# Shaping a minibinder against a DUF192 protein

A tryptophan sits in a loop at the end of a short strand on our target, a DUF192 domain-containing protein from Alcaligenaceae. A 63-residue minibinder meets this site with a loop, a strand and its second helix. Every structure and binding outcome here is computed rather than measured.

The target: MPLKPVHGQSSSASLVKLETTEISIDNKTIKVELASTPEERATGLMHRKYLAADEGMLFSFETVSRPCFWMKNTLIPLSIAFIDEQGVIINISEMQPESLEAHCPELPVRYALEMNEKWFLYHNIAPGAVIEQLPSPPLQNPAGP

The starting binder: GLSFGEGKNAFVLTFDEDNMPEQIRQMIRQLAESADEDDEDAKEEIEFLQRVLAFFLRRRRRQ

Predicted starting complex, target first:
């Protein structure tokens, strides 16, 4: 009877399938994956080789904070917009693949939106623009047990 | 608090704004002290935290 290695932890293969939703910027509707837990946010768009032209990932946070991003293990260039509780874009950064550069909001935010390289510039979207139909952010203290 | 880990895409900084630079410096020190000398992930995390620190120090001076 061969011995199997036992890791001693339950299989927490955090293969969490991300929900998707639609948000609106300047009357343009885009489809986004939602990253709303620490595990989902930590993974982000890493290892992706492709992101559809008008699709992205929306990060939502339990509190208003200043999340800083890097591009380690991210294989495609991305643009990030930092968004406050009212849906207003605070600042936008262009991020290069595999870079350890820090990309941080200039003011506290509740969301961050990653799109393909230069997406905001190409669509003439600048700080001050308002994103509509944002999903409610995750609870700081979820109900349970 | 910050969470560190393999494959991390983002740090969430939930510090008191008044003490943020000091807290970041303390985290860098702790990583440097506890990491093995060939821990490449820790070195990259330290580099990233140094860049985060520089970002917030420049912003404070220019506001």
């Amino acid at each position: 009877m061969p011995l199997k290695p036992v890791h001693g932890q339950s299989s927490s293969a955090s293969l969490v399938k991300l929900e998707t939703t639609e948000i609106s910027i300047d009357n343009k509707t885009i489809k986004v994956e939602l990253a709303s837990t620490p595990e989902e946010r930590a993974t982000g768009l890493m290892h992706r080789k492709y992101l559809a032209a008008d699709e992205g990932m929306l990060f939502s946070f339990e509190t208003v904070s200043r999340p800083c991003f890097w591009m380690k293990n991210t294989l495609i260039p991305l643009s990030i917009a930092f968004i406050d509780e009212q849906g207003v874009i605070i600042n936008i950064s262009e991020m290069q693949p595999e870079s350890l550069e820090a990309h941080c909001p200039e003011l506290p935010v509740r969301y961050a939106l990653e799109m393909n390289e230069k997406w905001f510039l190409y669509h003439n979207i600048a700080p001050g623009a308002v994103i509509e139909q944002l999903p409610s952010p995750p609870l700081q203290n979820p109900a349970g047990p | 608090g910050l969470s560190f880990g393999e494959g991390k895409n983002a740090f969430v900084l939930t510090f008191d704004e008044d003490n943020m630079p000091e807290q970041i410096r303390q985290m860098i020190r702790q990583l440097a002290e506890s990491a093995d000398e060939d821990d490449e992930d820790a070195k990259e995390e330290i580099e990233f935290l140094q860049r985060v620190l520089a970002f917030f120090l420049r912003r404070r001076r220019r506001q």

Mutations are always in the binder. Each variant is built on, and compared with, the best design so far, which we call the reference.

## p.Arg51Ser

Can you tell me whether p.Arg51Ser tends to improve or spoil predicted binding? It tends to improve it, and becomes the reference. On the helix, Arg51 touches target Leu100 and forms a salt bridge with Glu101. Serine instead packs against Glu101 and Ala102 and hydrogen-bonds to the Ala102 backbone. Binder Val52 now reaches Ala102 too, suggesting that a small side chain lets the helix sit closer.

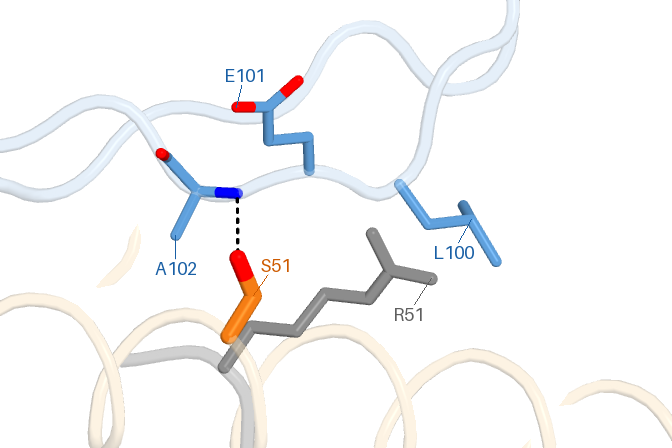
Here p.Arg51Ser lies beside Leu100, Glu101 and Ala102, with the old side chain gray, the new one orange and the target blue. In every panel, a dashed line is a polar contact in that particular model; a bond that most other predictions lack is treated as absent in the text.

## p.Asn9Leu and p.Phe48Tyr

Does this pair reduce predicted binding? Yes, sharply. The binder shifts, and loop residue 9 trades backbone bonds with target Ala42 and Trp70 for packing around Phe61 and Phe69. Helix residue Phe48 touches target Cys68, Phe69, Trp70 and Ala102, while tyrosine keeps only Trp70. Either mutation could be responsible.

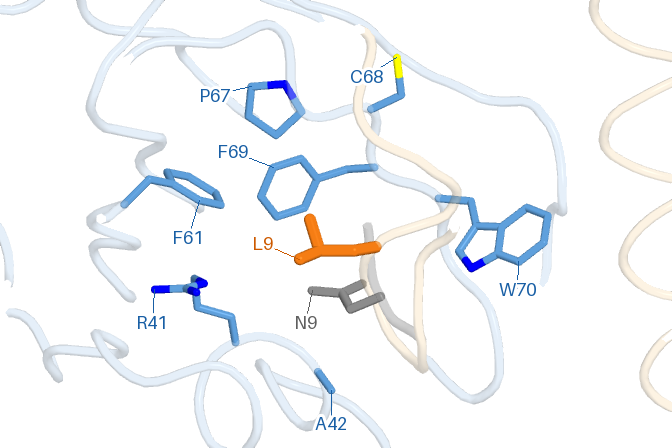
The mutation p.Asn9Leu is shown with target Ala42, Phe61, Phe69 and Trp70.

## p.Phe48Arg

Is the p.Phe48Arg variant a stronger or weaker predicted binder? A far weaker one, with no reliable placement on the target. The largely nonpolar patch that holds the phenylalanine ring probably cannot accommodate a charge.

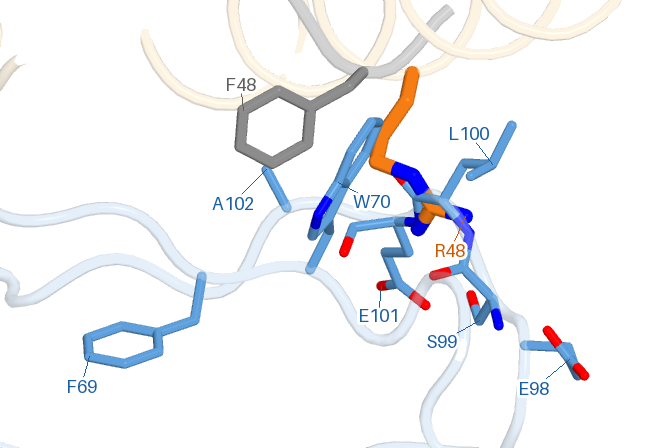
Overlaid on the earlier pose, p.Phe48Arg appears near target Phe69, Trp70 and Ala102.

## p.Glu6Tyr, p.Lys8Tyr and p.Phe48Met

How does this trio stack up on predicted binding? Far behind the reference. Both loop tyrosines gain packing on target Val6, and Tyr8 also on Ala42 and Met46, but Met48 retains only Trp70. Losing the Phe48 ring is a plausible cause, though it is not isolated here.

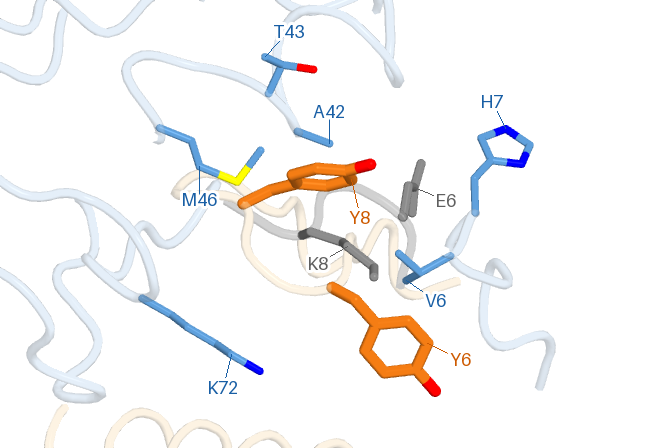
The mutations p.Lys8Tyr and p.Glu6Tyr are drawn with target Val6, Ala42 and Met46.

## p.Phe56Tyr

Would you say p.Phe56Tyr improves or spoils predicted binding? Seemingly neither, so the reference stays. This helix ring keeps target Arg66 and Cys104, loses Cys68 and gains a hydrogen bond to the Pro105 backbone, perhaps an even exchange.

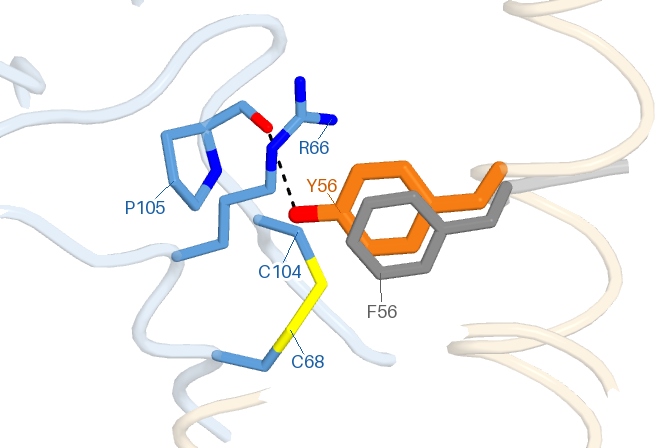
Target Arg66, Cys68, Cys104 and Pro105 surround p.Phe56Tyr.

## p.Phe11Lys and p.Met20Pro

Do these mutations reduce predicted binding? No, they increase it, and both are kept. Loop residue Phe11 pairs its backbone with target Cys68, whereas Lys11 pairs with Ala42 and Trp70: the strand has slid by two residues.

The lysine packs against target Ala42, Met46, Phe59 and Phe69, hydrogen-bonds to Thr74 and the Trp70 backbone, and forms a salt bridge with Glu114. A long, greasy stem with a charged tip suits such a pocket. Residue 20 has no lasting contact in either form, so lysine is the likelier contributor, although proline could act indirectly.

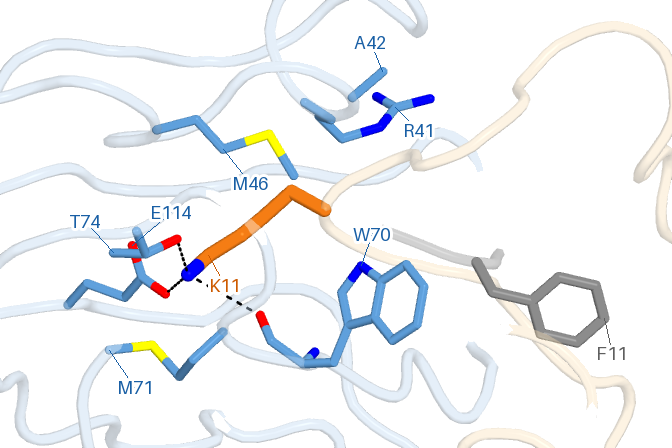
With the old binder overlaid on the new pose, p.Phe11Lys appears among target Ala42, Met46, Trp70, Thr74 and Glu114.

## p.Glu44Gly and p.Glu47Gln

Does this pair make a stronger or weaker predicted binder? A weaker one. On the helix, Gln47 keeps its predecessor's contact with target Leu100, but Gly44 loses the salt bridge to Lys72 and only grazes Trp70 and Leu100. Glycine may also loosen the helix.

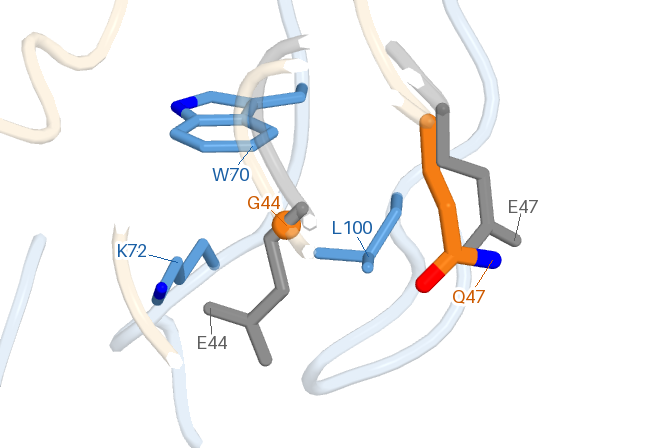
The mutations p.Glu44Gly and p.Glu47Gln face target Trp70, Lys72 and Leu100.

## p.Leu13Val

Where does p.Leu13Val stand on predicted binding? Roughly level, and it is not kept. This strand position pairs with target Cys68 through its backbone, which either residue can supply.

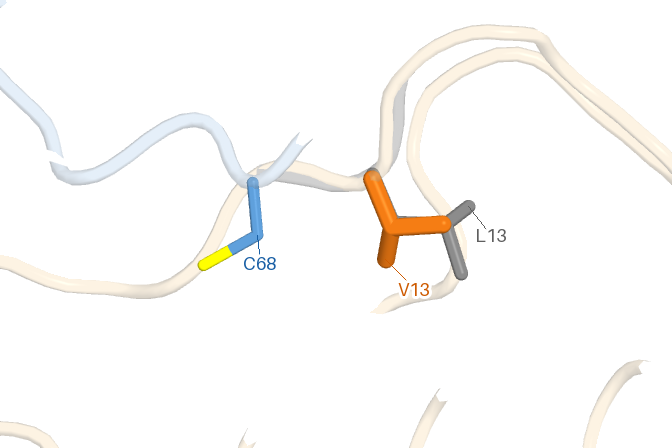
The mutation p.Leu13Val lies beside target Cys68.

## p.Thr14Ile, p.Glu17Pro and p.Glu44Asp

Do these three tend to improve or spoil predicted binding? They improve it, giving a new reference. Strand residue 14 moves from target Pro67 to Phe61, a natural partner for isoleucine. Loop residue Pro17 keeps Pro108, adds Ser65 and makes a backbone hydrogen bond to Arg66. Asp44 preserves the Lys72 salt bridge and adds packing on Trp70, while binder Asn9 and Asp41 gain polar bonds to Lys72. The credit cannot be divided.

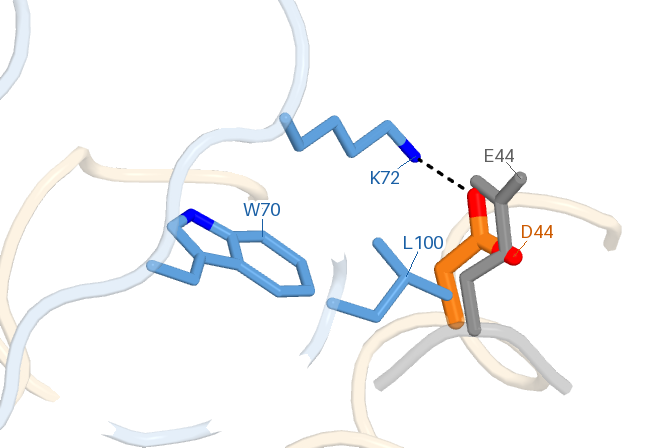
The mutation p.Glu44Asp is shown with target Trp70, Lys72 and Leu100.

## p.Glu47Leu and p.Arg59Leu

Do two leucines on the helix reduce predicted binding? No, it rises, and both carry forward. Leu47 offers target Leu100 a nonpolar partner in place of an acid. Leu59 still packs on Glu106, giving up a backbone hydrogen bond but removing a positive charge near target Arg66. Either better packing or less repulsion could explain the gain.

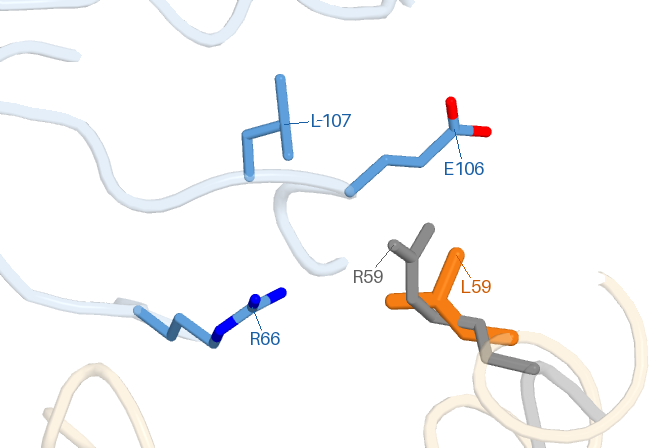
The mutation p.Arg59Leu sits near target Arg66, Glu106 and Leu107.

## p.Lys8Ala

Is p.Lys8Ala a stronger or weaker predicted binder? Neither, and the reference stands. In the present pose, this loop position makes no stable target contact with either side chain.

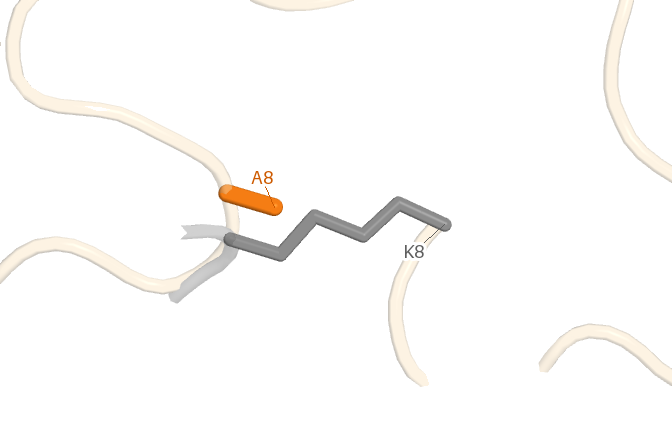
The mutation p.Lys8Ala has no target residue near enough to draw.

## p.Leu13Val and p.Glu45Leu

How does this pair compare on predicted binding? About level, so neither is kept. Val13 maintains the backbone pairing with target Cys68. On the helix, Leu45 packs on Trp70, which glutamate only brushes, but binder Asn9 loses its packing on Lys72.

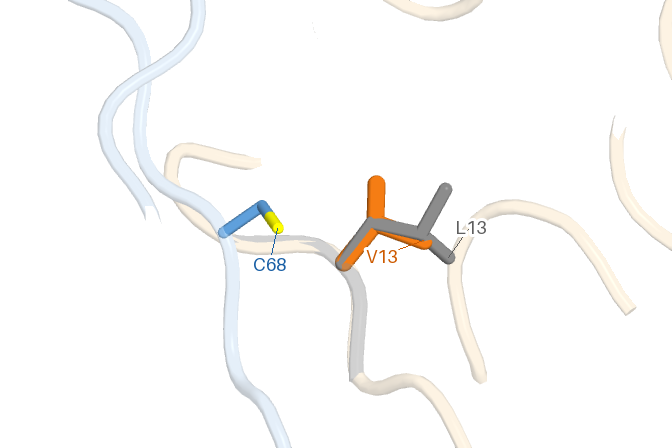
Target Cys68 is drawn beside p.Leu13Val.

## p.Lys11Val and p.Val12Ala

Will these mutations improve or spoil predicted binding? They tend to spoil it. The binder shifts, and Val11 pairs with target Cys68, abandoning the lysine's pocket. Strand residue Val12 packs on Arg41, Phe61, Pro67 and Phe69, whereas alanine merely skims Pro67. Both losses probably matter.

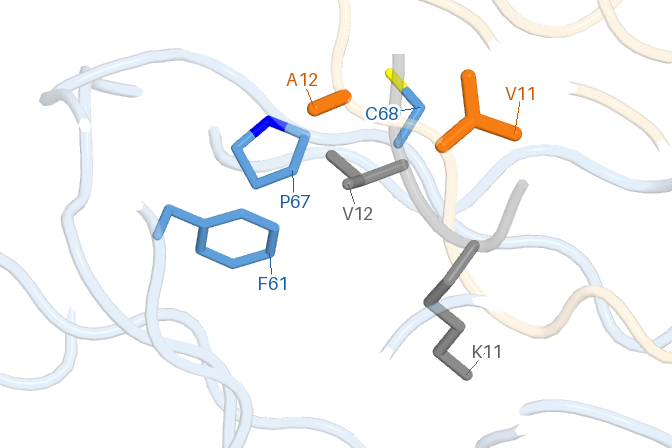
With the old binder overlaid on the new pose, p.Lys11Val and p.Val12Ala appear near target Phe61, Pro67 and Cys68.

## p.Leu13Val

Does p.Leu13Val alone reduce predicted binding in this reference? No, it holds, and leucine stays. Again the backbone pairing with target Cys68 survives.

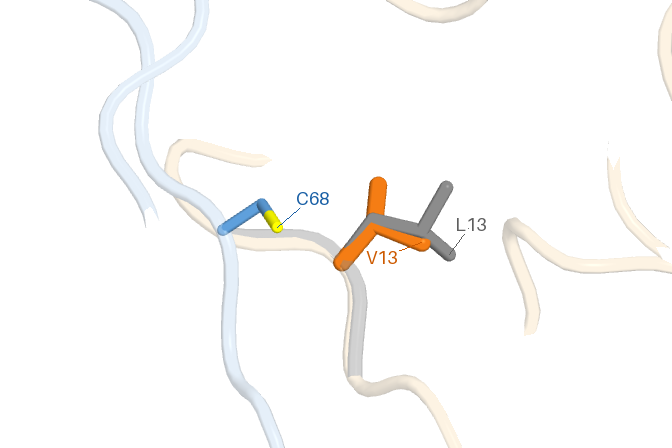
The mutation p.Leu13Val is seen against target Cys68.

## p.Lys11Val and p.Phe15Leu

Which describes this variant, a stronger or weaker predicted binder? A weaker one. Val11 touches target Arg41 and Phe69 but has none of the lysine's polar bonds. On the strand, Leu15 keeps the backbone pairing with Arg66 but loses the ring's packing on Arg66 and Cys68. Both replacements may simply be too small.

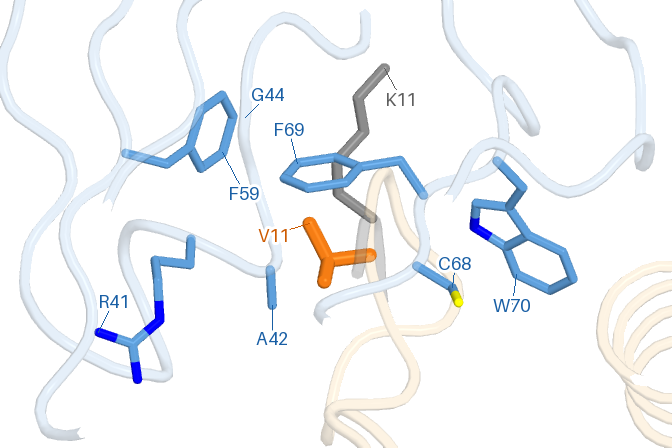
The mutation p.Lys11Val is shown with target Arg41, Ala42, Phe69 and Trp70.

## p.Leu13Tyr

How does p.Leu13Tyr stack up on predicted binding? Roughly level, and it is not adopted. Tyrosine keeps the pairing with target Cys68 and adds packing on Trp70, while binder Glu6 comes near the like-charged target Glu62. Position 13 seems to contribute mainly its backbone.

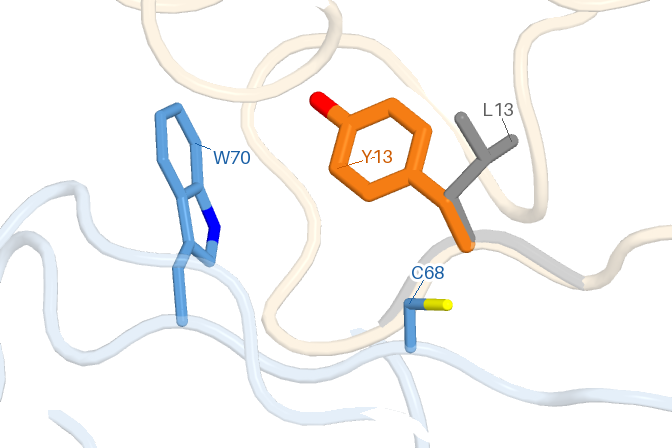
The mutation p.Leu13Tyr lies by target Cys68 and Trp70.

## p.Lys11Asn, p.Phe55Ala and p.Phe56Asn

Can you say whether this trio improves or spoils predicted binding? It spoils it badly. Asn11 keeps the backbone bonds to target Ala42 and Trp70 but no longer reaches Thr74 or Glu114. Ala55 loses nearly all the ring's contact with Cys104, Pro105 and Glu106, and Asn56 holds nothing steadily. Two anchoring regions seem to fail together.

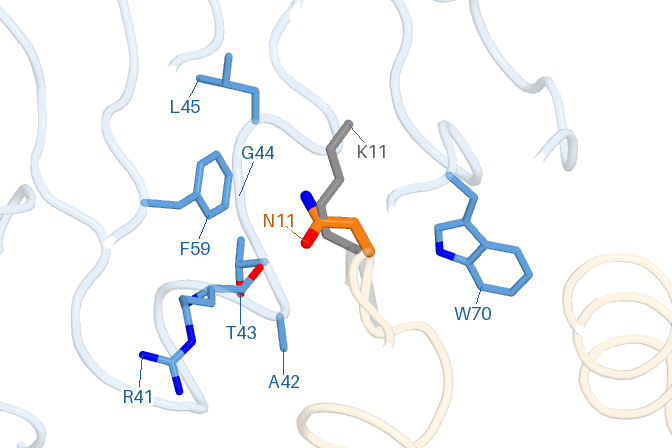
The mutation p.Lys11Asn is drawn with target Ala42, Gly44 and Trp70.

## p.Asp41Ser and p.Leu47Phe

Does this pair reduce predicted binding? No, it holds, and the reference is unchanged. Helix residue 41 loses its salt bridge to target Lys72, while Phe47 packs on Leu100 as leucine does. That bridge may be dispensable, or the ring may compensate.

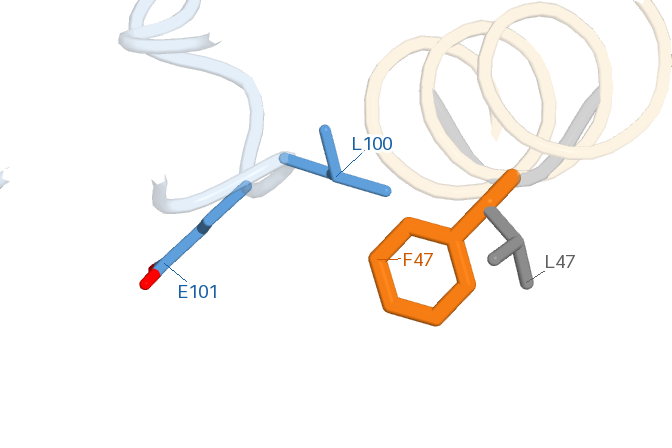
The mutation p.Leu47Phe faces target Leu100 and Glu101.

## p.Val12His and p.Asp41Glu

Is this a stronger or weaker predicted binder? A weaker one. His12 gains a hydrogen bond to the backbone of target Arg41 but loses Pro67, and Glu41 scarcely reaches Lys72. Since the previous variant tolerates losing that salt bridge, suspicion falls on the polar histidine in a largely nonpolar patch.

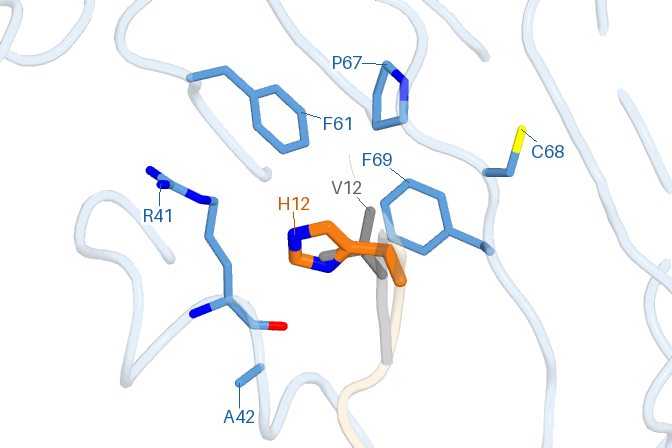
The mutation p.Val12His sits among target Arg41, Phe61, Pro67 and Phe69.

## What this target wants

The best design combines p.Phe11Lys, p.Thr14Ile, p.Glu17Pro, p.Met20Pro, p.Glu44Asp, p.Glu47Leu, p.Arg51Ser and p.Arg59Leu. Its interface is confidently modelled, and its predicted binding is far better than the starting binder's.

Its sequence: GLSFGEGKNAKVLIFDPDNPPEQIRQMIRQLAESADEDDEDAKDEILFLQSVLAFFLRLRRRQ

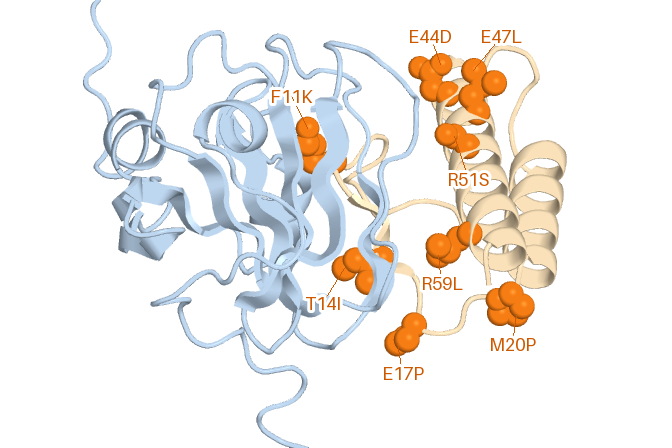
The final complex shows the target in pale blue, the binder in pale orange and the changed side chains as orange spheres.

The predictions favor a binder strand paired with the target backbone at Arg66 and Cys68, with Lys11 reaching past nonpolar walls to Glu114. They favor nonpolar side chains at binder positions 12 and 14, a ring at 15 and proline at 17, though these are tested only in combinations. Positions 8 and 13 tolerate the changes tried in this pose.

On the helix, they favor Phe48 against target Cys68, Phe69 and Trp70, a small serine at 51, and aromatic rings at 55 and 56. An acid at 44 suits target Lys72, and nonpolar residues at 47 and 59 suit Leu100 and the neighborhood of Arg66.

Above all, the predictions argue against replacing Phe48, especially with arginine. Variants that shorten Lys11, put alanine or histidine at 12, place glycine at 44 or strip the rings from 55 and 56 are also expected to bind more weakly.